The surface this antibody Fv covers runs from the end of a helix across short strands to several loops, mixing exposed backbone and charged groups with a hydrophobic patch. It belongs to a restriction endonuclease type IV Mrr domain-containing protein from a marine sediment metagenome.

Target sequence: MNANRDKGHRFELKIINELKEQGFNAVSSRSESKSMDDKGVDIISDYPFFIQCKNTIRLPEPYKIFMKMPPDKPPIIIWTKNYKEDLVILRKEKSP

Starting design: VH: EVQLVESGGGLVQPGGSLRLSCAASGFTLSDYDLHWVRQAPGKGLEWVGWILALVGSTNYADSVKGRFTISADTSKNTAYLQMNSLRAEDTAVYYCARGNSPGLKPGKPNRAKEYWGQGTLVTVSS VL: DIQMTQSPSSLSASVGDRVTITCRASQDILNFLAWYQQKPGKAPKLLIYSASTLLSGVPSRFSGSGSGTDFTLTISSLQPEDFATYYCQQRYSSRYTFGQGTKVEIK

Co-folded model of the target and the binder:
């Protein structure tokens, strides 16, 4: 499964680089924080969302993923597959 | 020409309430994190809180949590700081500030640019 | 909350001096640190983010260094326009705390 791990890692690095180009700081949780990585936060950043990156054929399970992530910032999933455009999954704003 | 203009500051008695406004122009408020930062006379900066209007998320400093509420009216492109149970130590100039550019696309040469308002003075005194 | 402690609280210096300001975080914040400059009656101005990255238009005499808990702002040759108060800010947590500030005054 080295090819799948490498594919996921490259997608994560792409997102990290995009954040840096926008003027945010970003690093991989895998290398910098096991506790955040374990909670499903793949990128540590000052971007206003917690981010999980998915480069997978199957649709992510967003309810399970979001439930695991810390509450300090709103969560998003950035998902792509097989050279498709990147998609963002986020919670709908609550109405009062 | 991004601008942020605070208003609503003034004199209020301890225990009172006051609502500050931060009118945004030149950008869509819901696209950015918006922060309130205060500075007591002769003192340092204190982060008060932020709002991410897109998803209705907020966070607050411990010193104001439970007393202050940040909100936004996206139709008016304006953020608010509702301050309740005011204390003398809440006396400060209150700034609003826009965070970094949004999105996950390559930035323009002006990336990491922050914008601050001029501040509005709140005085909490008997 | 992550506490940010600046040292010194104030300093006096002459034009041309090398000025060093330190900032210590109460926990590891990686390199998620910003430096601000503030002049009297003005809003703060961001100088440096990610510990060492200068914003466009900030003079190269300003530099930042450090990671983890200990950070330094250096002005290599102080200029008349640099007399101001400087603040560090951590951006690691979602609760963006500032240091108490360092006032740089003319000797």
């Amino acid at each position: 499964m080295n090819a799948n791990r490498d594919k996921g890692h490259r997608f994560e690095l792409k997102i990290i680089n995009e954040l840096k180009e926008q003027g945010f700081n970003a690093v991989s949780s895998r290398s910098e924080s096991k506790s955040m990585d374990d909670k499903g936060v793949d990128i540590i950043s000052d971007y206003p969302f917690f981010i999980q990156c998915k480069n997978t054929i199957r649709l992510p399970e967003p309810y399970k993923i979001f439930m695991k992530m810390p509450p300090d910032k709103p969560p998003i999933i950035i998902w792509t597959k097989n050279y498709k455009e990147d998609l963002v999954i986020l919670r709908k704003e609550k109405s009062p | 020409e991004v601008q942020l203009v605070e208003s609503g500051g003034g004199l209020v008695q301890p225990g009172g309430s006051l609502r500050l406004s931060c009118a945004a122009s030149g950008f869509t408020l819901s696209d950015y994190d918006l922060h309130w930062v205060r500075q007591a006379p002769g003192k340092g900066l204190e982060w008060v809180g932020w709002i991410l209007a897109l998803v209705g998320s907020t966070n607050y400093a411990d010193s104001v949590k439970g007393r202050f509420t940040i909100s936004a009216d996206t139709s008016k492109n304006t953020a608010y700081l509702q301050m309740n149970s005011l204390r003398a130590e809440d006396t400060a100039v209150y700034y609003c500030a826009r965070g970094n550019s949004p999105g996950l696309k390559p930035g323009k040469p002006n990336r990491a640019k922050e914008y601050w308002g001029q501040g509005t003075l709140v005085t909490v005194s008997s | 909350d992550i506490q940010m402690t600046q040292s010194p609280s104030s300093l006096s210096a002459s034009v041309g001096d090398r000025v060093t300001i330190t900032c210590r975080a109460s926990q590891d914040i990686l390199n998620f640190l910003a430096w601000y400059q503030q002049k009297p009656g003005k809003a703060p101005k961001l100088l440096i983010y990610s510990a060492s990255t200068l914003l466009s238009g900030v003079p190269s005499r300003f530099s930042g260094s450090g990671s983890g808990t200990d950070f330094t702002l250096t002005i290599s040759s102080l200029q008349p326009e640099d007399f101001a108060t400087y603040y560090c800010q951590q951006r690691y947590s979602s609760r963006y705390t500032f240091g108490q500030g360092t006032k740089v005054e003319i000797k």

All structures and outcomes here are a structural model's predictions, plausible but untested by experiment. H: and L: mark the binder's heavy and light chains, each numbered sequentially, and residues without a prefix belong to the target. Each trial modifies the parent sequence, the best design so far, which changes only when a variant outperforms it.

Problem: What happens in CDR-H3 with H:Leu104 to Thr, H:Lys105 to Ile and H:Pro106 to Leu?

Solution: Predicted binding is weaker. H:Leu104's contacts with Leu19, Tyr47 and Ile78 disappear, as does H:Lys105's backbone hydrogen bond to Gln22. H:Leu106 reaches Ile15, Leu19 and Ile78, and H:Ile105 meets Val88, but relocating the hydrophobic contacts apparently does not compensate.

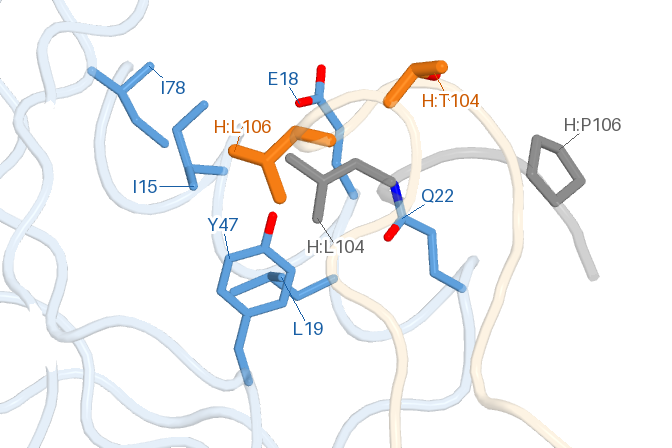
H:Pro106 to Leu and H:Leu104 to Thr near Leu19 and Ile78, with the old binder overlaid on the new pose (old side chains gray, new orange, target blue). These views use one predicted model apiece and draw its polar contacts as dashes; the text goes by what most predictions agree on, which may be fewer bonds.

Problem: How do H:Leu54 to Tyr, L:Phe32 to Thr and L:Arg91 to Gly fare?

Solution: The variant scores far below the parent sequence. In CDR-L1, L:Phe32 originally rests against Asn25, Val27, Ile44 and Ser45, while the other two positions make only glancing contact. Threonine may be too small for that patch, but there is no reliable pose to check.

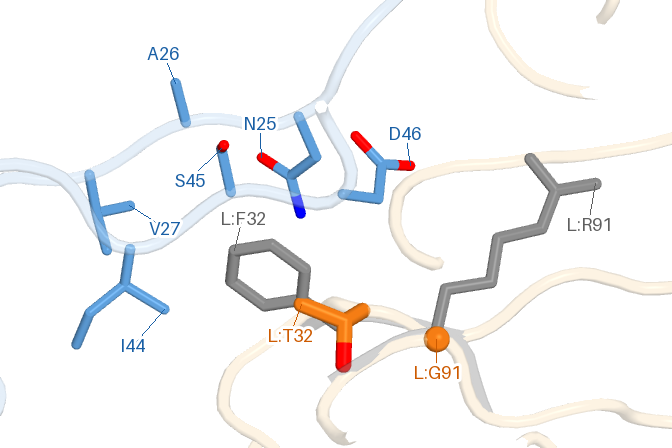
L:Phe32 to Thr and L:Arg91 to Gly, overlaid on the earlier pose near Val27, Ile44 and Asp46.

Problem: What about H:Ala53 to Arg, H:Asn100 to Phe and H:Ser101 to Ala?

Solution: Predicted affinity decreases sharply. H:Arg53 gains a salt bridge to Glu93, and H:Ala101 meets Pro48. However, H:Phe100 lacks asparagine's hydrogen bond to the Gly23 backbone, and H:Leu104 leaves Leu19. These losses may outweigh the gains.

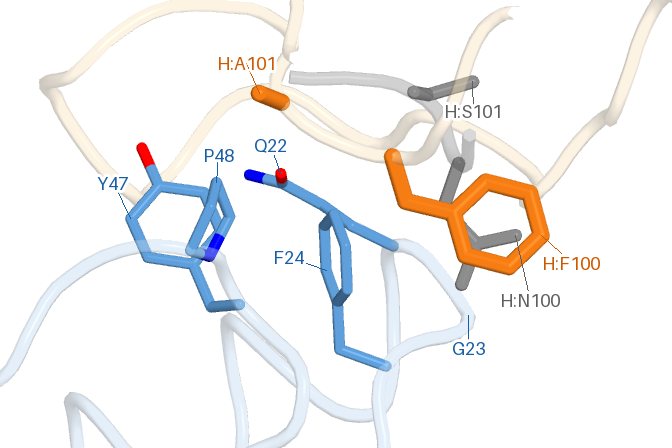
H:Asn100 to Phe and H:Ser101 to Ala beside Gly23, Phe24 and Pro48.

Problem: What follows from H:Gly103 to Ala, H:Arg111 to Gln and L:Arg91 to Thr?

Solution: The combination underperforms in silico. None of the three has much target contact before or after, so the effect may be indirect. H:Asn100 switches its hydrogen bond from Gly23 to Asp46, and H:Leu104 loses Ile78.

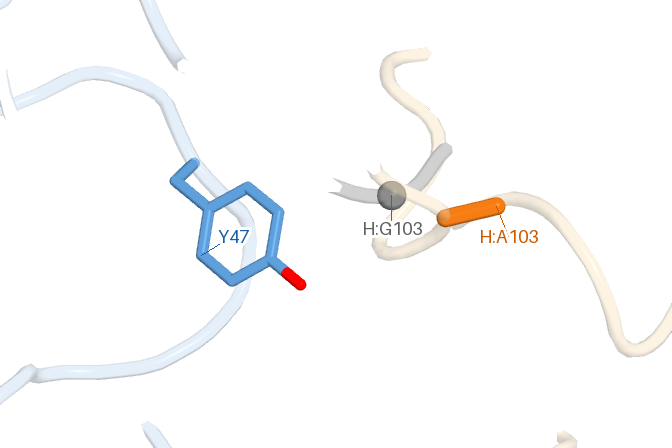
H:Gly103 to Ala near Tyr47.

Problem: What do H:Lys105 to Leu and L:Phe32 to Leu do?

Solution: They are predicted to impair binding severely, and the binder cannot be placed with confidence. Leucine is hydrophobic but may be a poor substitute for a flat ring against Val27 and Ile44. Replacing H:Lys105, whose backbone bonds to Gln22, could also contribute.

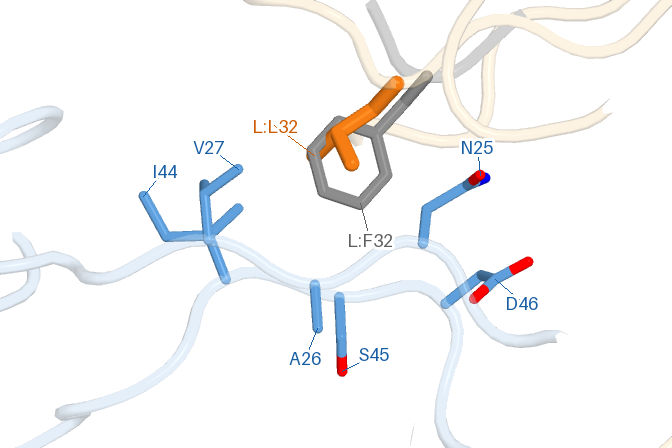
L:Phe32 to Leu beside Asn25, Val27 and Ile44.

Problem: How does the design respond to H:Asn100 to Leu, H:Ser101 to Asn and L:Phe32 to Arg?

Solution: Predicted binding is much weaker, again without a dependable pose. Leucine cannot supply the side-chain hydrogen bond to Gly23, and arginine would bring charge to a partly hydrophobic patch. Either could be costly.

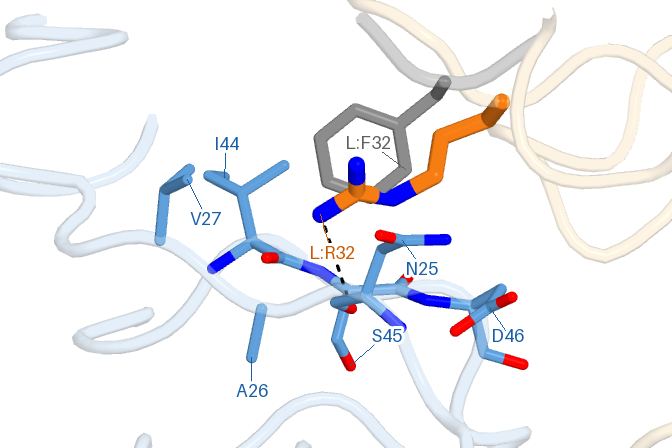
L:Phe32 to Arg near Val27, Ile44 and Ser45.

Problem: What comes of H:Leu54 to Phe in CDR-H2 and H:Pro102 to Ile in CDR-H3?

Solution: Predicted affinity increases, and both substitutions enter the parent sequence. Proline only grazes Gln22, whereas H:Ile102 lies against Tyr47 and Pro48 and hydrogen-bonds to Tyr47 through its backbone. H:Phe54 remains peripheral, so isoleucine seems the likelier contributor, although the two are not tested separately.

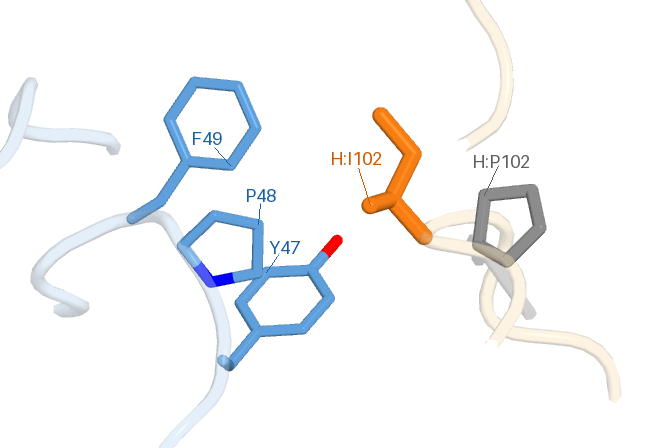
H:Pro102 to Ile beside Tyr47, Pro48 and Phe49.

Problem: Where do H:Asn100 to Met and L:Leu30 to Lys lead?

Solution: This pair scores below the parent sequence. L:Lys30 adds a hydrogen bond to the Glu32 backbone. Methionine still touches Gly23 and Phe24 but gives up the Gly23 hydrogen bond and the Gln22 contact, suggesting that packing alone is insufficient here.

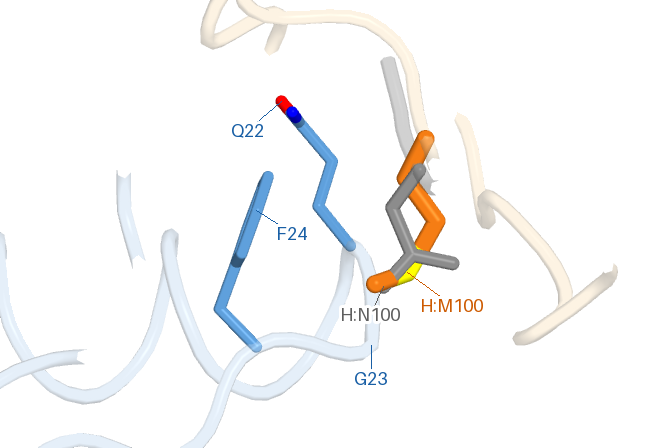
H:Asn100 to Met near Gln22, Gly23 and Phe24.

Problem: What is the effect of H:Ile102 to Val, with L:Arg91 to His and L:Tyr96 to Arg in CDR-L3?

Solution: Predicted affinity decreases. Valine keeps the backbone bond to Tyr47, but its packing shifts from Tyr47 toward Phe49. The salt bridge that L:Arg91 now makes with Asp46 becomes a hydrogen bond, and L:Arg96 finds no stable partner. Losing the charge pair is one plausible cost.

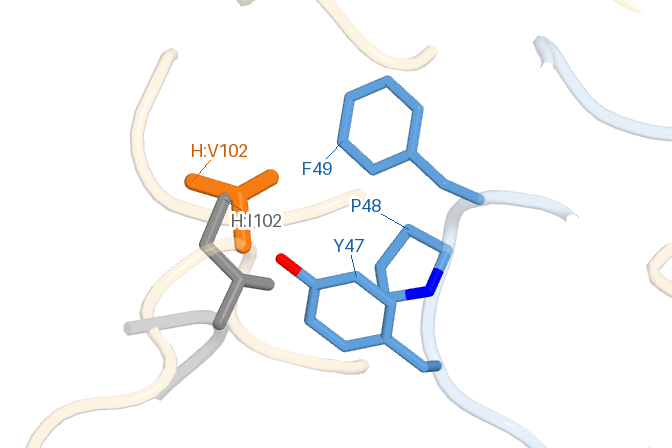
H:Ile102 to Val beside Tyr47, Pro48 and Phe49.

Problem: How about H:Asn100 to Arg, H:Gly107 to Tyr and H:Ala112 to Arg?

Solution: The variant underperforms in silico. H:Arg100 retains the Gly23 bond and pairs with Asp46, while H:Arg112 bonds to the Lys20 backbone. Yet L:Arg91 loses its own Asp46 bridge, and backbone bonds from H:Gly107 to Glu21 and H:Ser101 to Gln22 vanish, perhaps outweighing the additions.

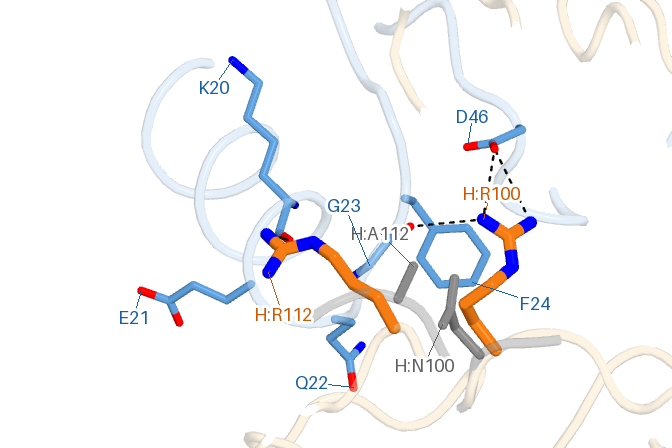
H:Asn100 to Arg and H:Ala112 to Arg near Lys20, Gly23 and Asp46.

Problem: What changes with H:Phe54 to Asp and H:Ser101 to Asn?

Solution: Predicted binding is about the same, so neither is kept. H:Phe54 only brushes Phe49 and Leu90, which may explain its tolerance of a charged replacement. H:Ser101's backbone bond to Gln22 goes, while L:Tyr96 gains a hydrogen bond to Asp46.

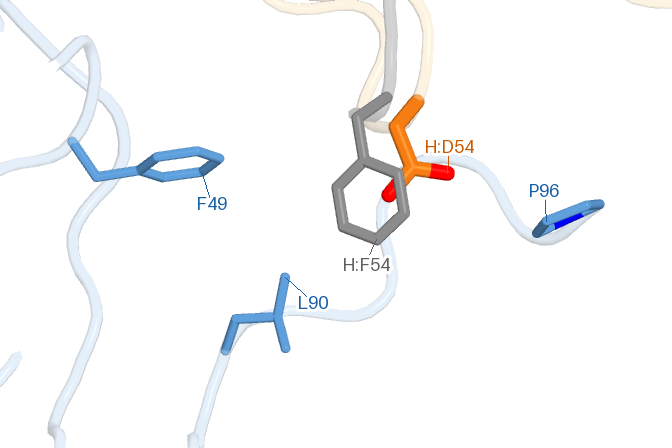
H:Phe54 to Asp near Phe49, Leu90 and Pro96.

Problem: What if H:Asn100 to Met comes with L:Ser94 to Asn?

Solution: The pair is predicted to impair binding. L:Asn94 stays against Lys73 and adds a bond to the Asp72 backbone, but methionine again forfeits the Gly23 bond. As the substitution shared with the earlier methionine trial, it is the likelier cause.

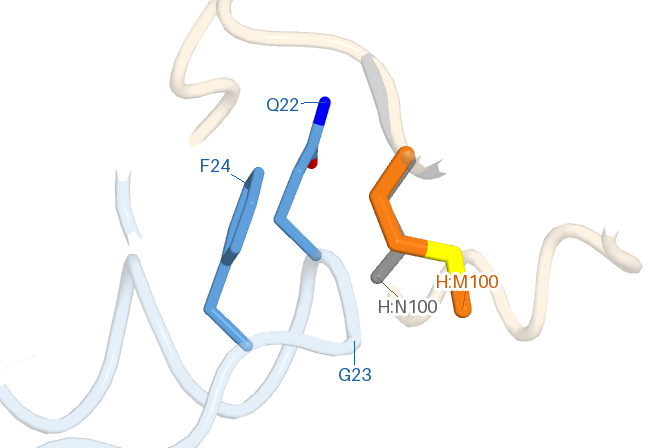
H:Asn100 to Met beside Gln22, Gly23 and Phe24.

Problem: How do H:Gly99 to Arg, H:Asn110 to Ser and H:Ala112 to Pro, all in CDR-H3, compare?

Solution: They outperform the parent sequence in silico, and all three are carried forward. Where glycine has no lasting contact, H:Arg99 engages Asp46 through a salt bridge and a hydrogen bond to its backbone, while L:Arg91 keeps its own bridge. H:Ser110 drops a hydrogen bond to Gln22 but preserves the backbone bond with Glu21, and H:Pro112 settles against Gly23. The added charge pair is an attractive explanation, though not isolated.

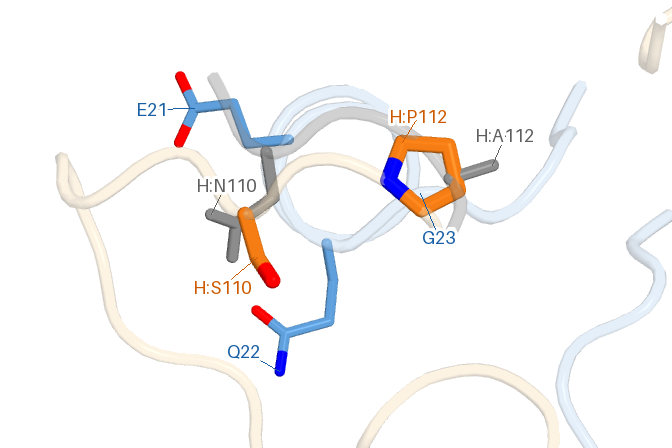
H:Asn110 to Ser and H:Ala112 to Pro beside Glu21, Gln22 and Gly23.

Problem: What results from H:Ser101 to Gln and H:Pro106 to Asp?

Solution: Predicted binding is weaker. H:Gln101 keeps the backbone bond to Gln22, while aspartate replaces proline's packing against Glu18 with a nearby like charge. The light chain also loses its Asn25 hydrogen bond and Asp46 salt bridge, so repulsion need not be the cause.

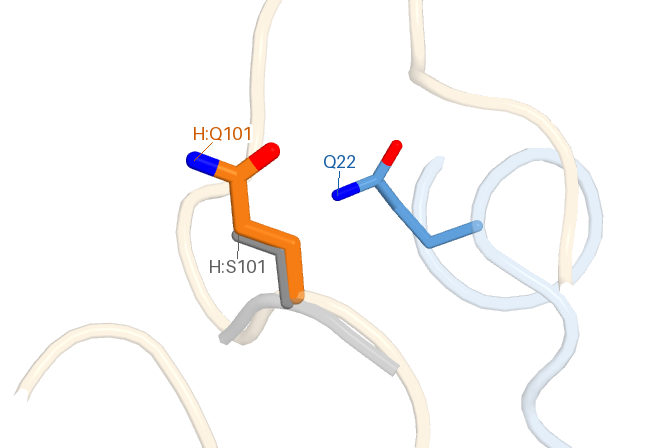
H:Ser101 to Gln near Gln22.

Problem: And H:Pro106 to Asp alongside H:Gly103 to Leu?

Solution: The variant scores about level with the parent sequence, which stays. H:Leu103 maintains glycine's backbone bond to Gln22. Aspartate again sits near Glu18, but the light-chain contacts survive, suggesting that this like charge can be tolerated.

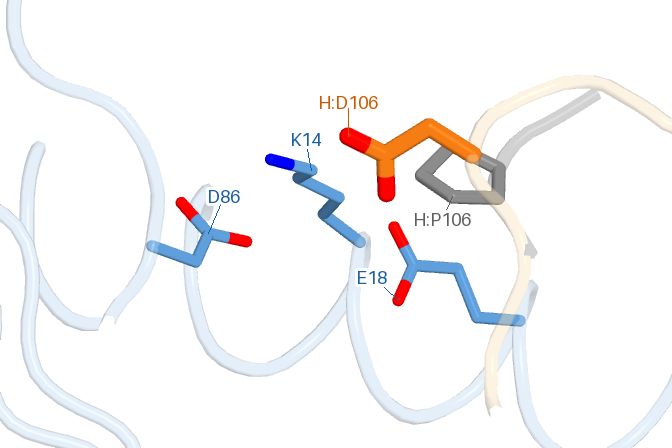
H:Pro106 to Asp near Lys14, Glu18 and Asp86.

Problem: How does pairing H:Phe54 to Ile with H:Ile102 to Ser turn out?

Solution: The pair underperforms in silico. H:Ser102 only skims Gln22, giving up isoleucine's contacts with Tyr47 and Pro48 and its backbone bond to Tyr47. Further along the loop, H:Leu104 leaves Leu19 and Gln22, and H:Ser110 loses its bond to Glu21. A small polar side chain may anchor CDR-H3 less well on this hydrophobic patch, though H:Ile54 also lacks phenylalanine's contact with Leu90.

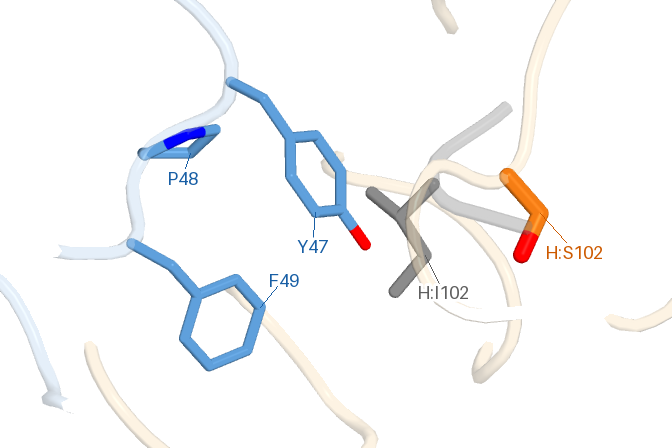
H:Ile102 to Ser near Tyr47, Pro48 and Phe49.

Problem: What do H:Gly56 to Ser, H:Ser101 to Gln and H:Gly103 to Leu do together?

Solution: Predicted affinity is essentially unchanged, and none is adopted. H:Ser56 gains a hydrogen bond to Glu93, while the backbone bond to Gln22 is lost at H:Gln101 and kept at H:Leu103. H:Gln101 and H:Asp106 thus each appear in a neutral variant, and their own contacts do not explain why they score lower together.

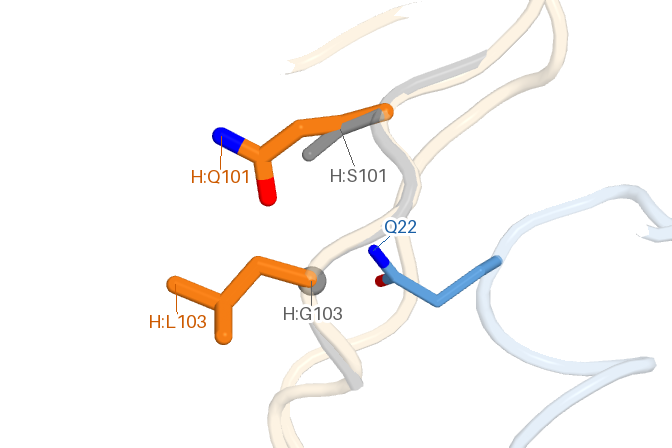
H:Ser101 to Gln and H:Gly103 to Leu beside Gln22.

The best design overall carries H:Leu54 to Phe, H:Gly99 to Arg, H:Pro102 to Ile, H:Asn110 to Ser and H:Ala112 to Pro. It scores above the starting design, with moderate confidence in its predicted interface.

Final design: VH: EVQLVESGGGLVQPGGSLRLSCAASGFTLSDYDLHWVRQAPGKGLEWVGWILAFVGSTNYADSVKGRFTISADTSKNTAYLQMNSLRAEDTAVYYCARRNSIGLKPGKPSRPKEYWGQGTLVTVSS VL: DIQMTQSPSSLSASVGDRVTITCRASQDILNFLAWYQQKPGKAPKLLIYSASTLLSGVPSRFSGSGSGTDFTLTISSLQPEDFATYYCQQRYSSRYTFGQGTKVEIK

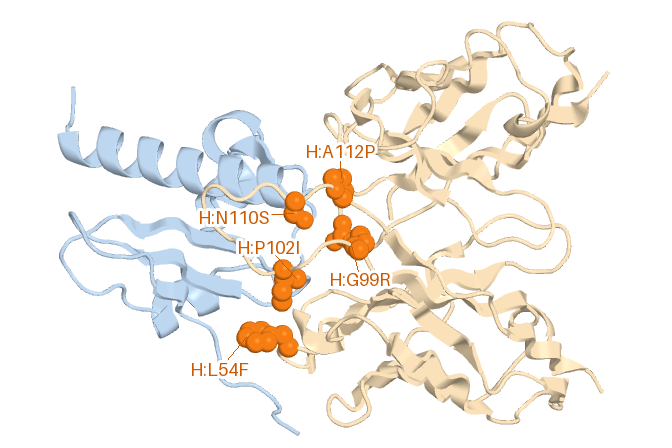
The final complex, with the target pale blue, the binder pale orange and side chains that differ from the start as orange spheres.

Against this target, the predictions favor an aromatic ring at L:Phe32 over Val27 and Ile44, a branched hydrophobe at H:Ile102 against Tyr47 and Pro48, and another at H:Leu104 against Leu19. Among polar contacts, they favor the compact amide of H:Asn100 bonding to Gly23, positive charges at H:Arg99 and L:Arg91 around Asp46, and a CDR-H3 backbone that reaches Glu21 and Gln22.

Because substitutions always come in groups, these preferences are inferences. The predictions argue most strongly against replacing L:Phe32 or H:Asn100, and also against shrinking H:Ile102 or giving up L:Arg91. Extra hydrogen bonds at the rim do not appear to repay such losses.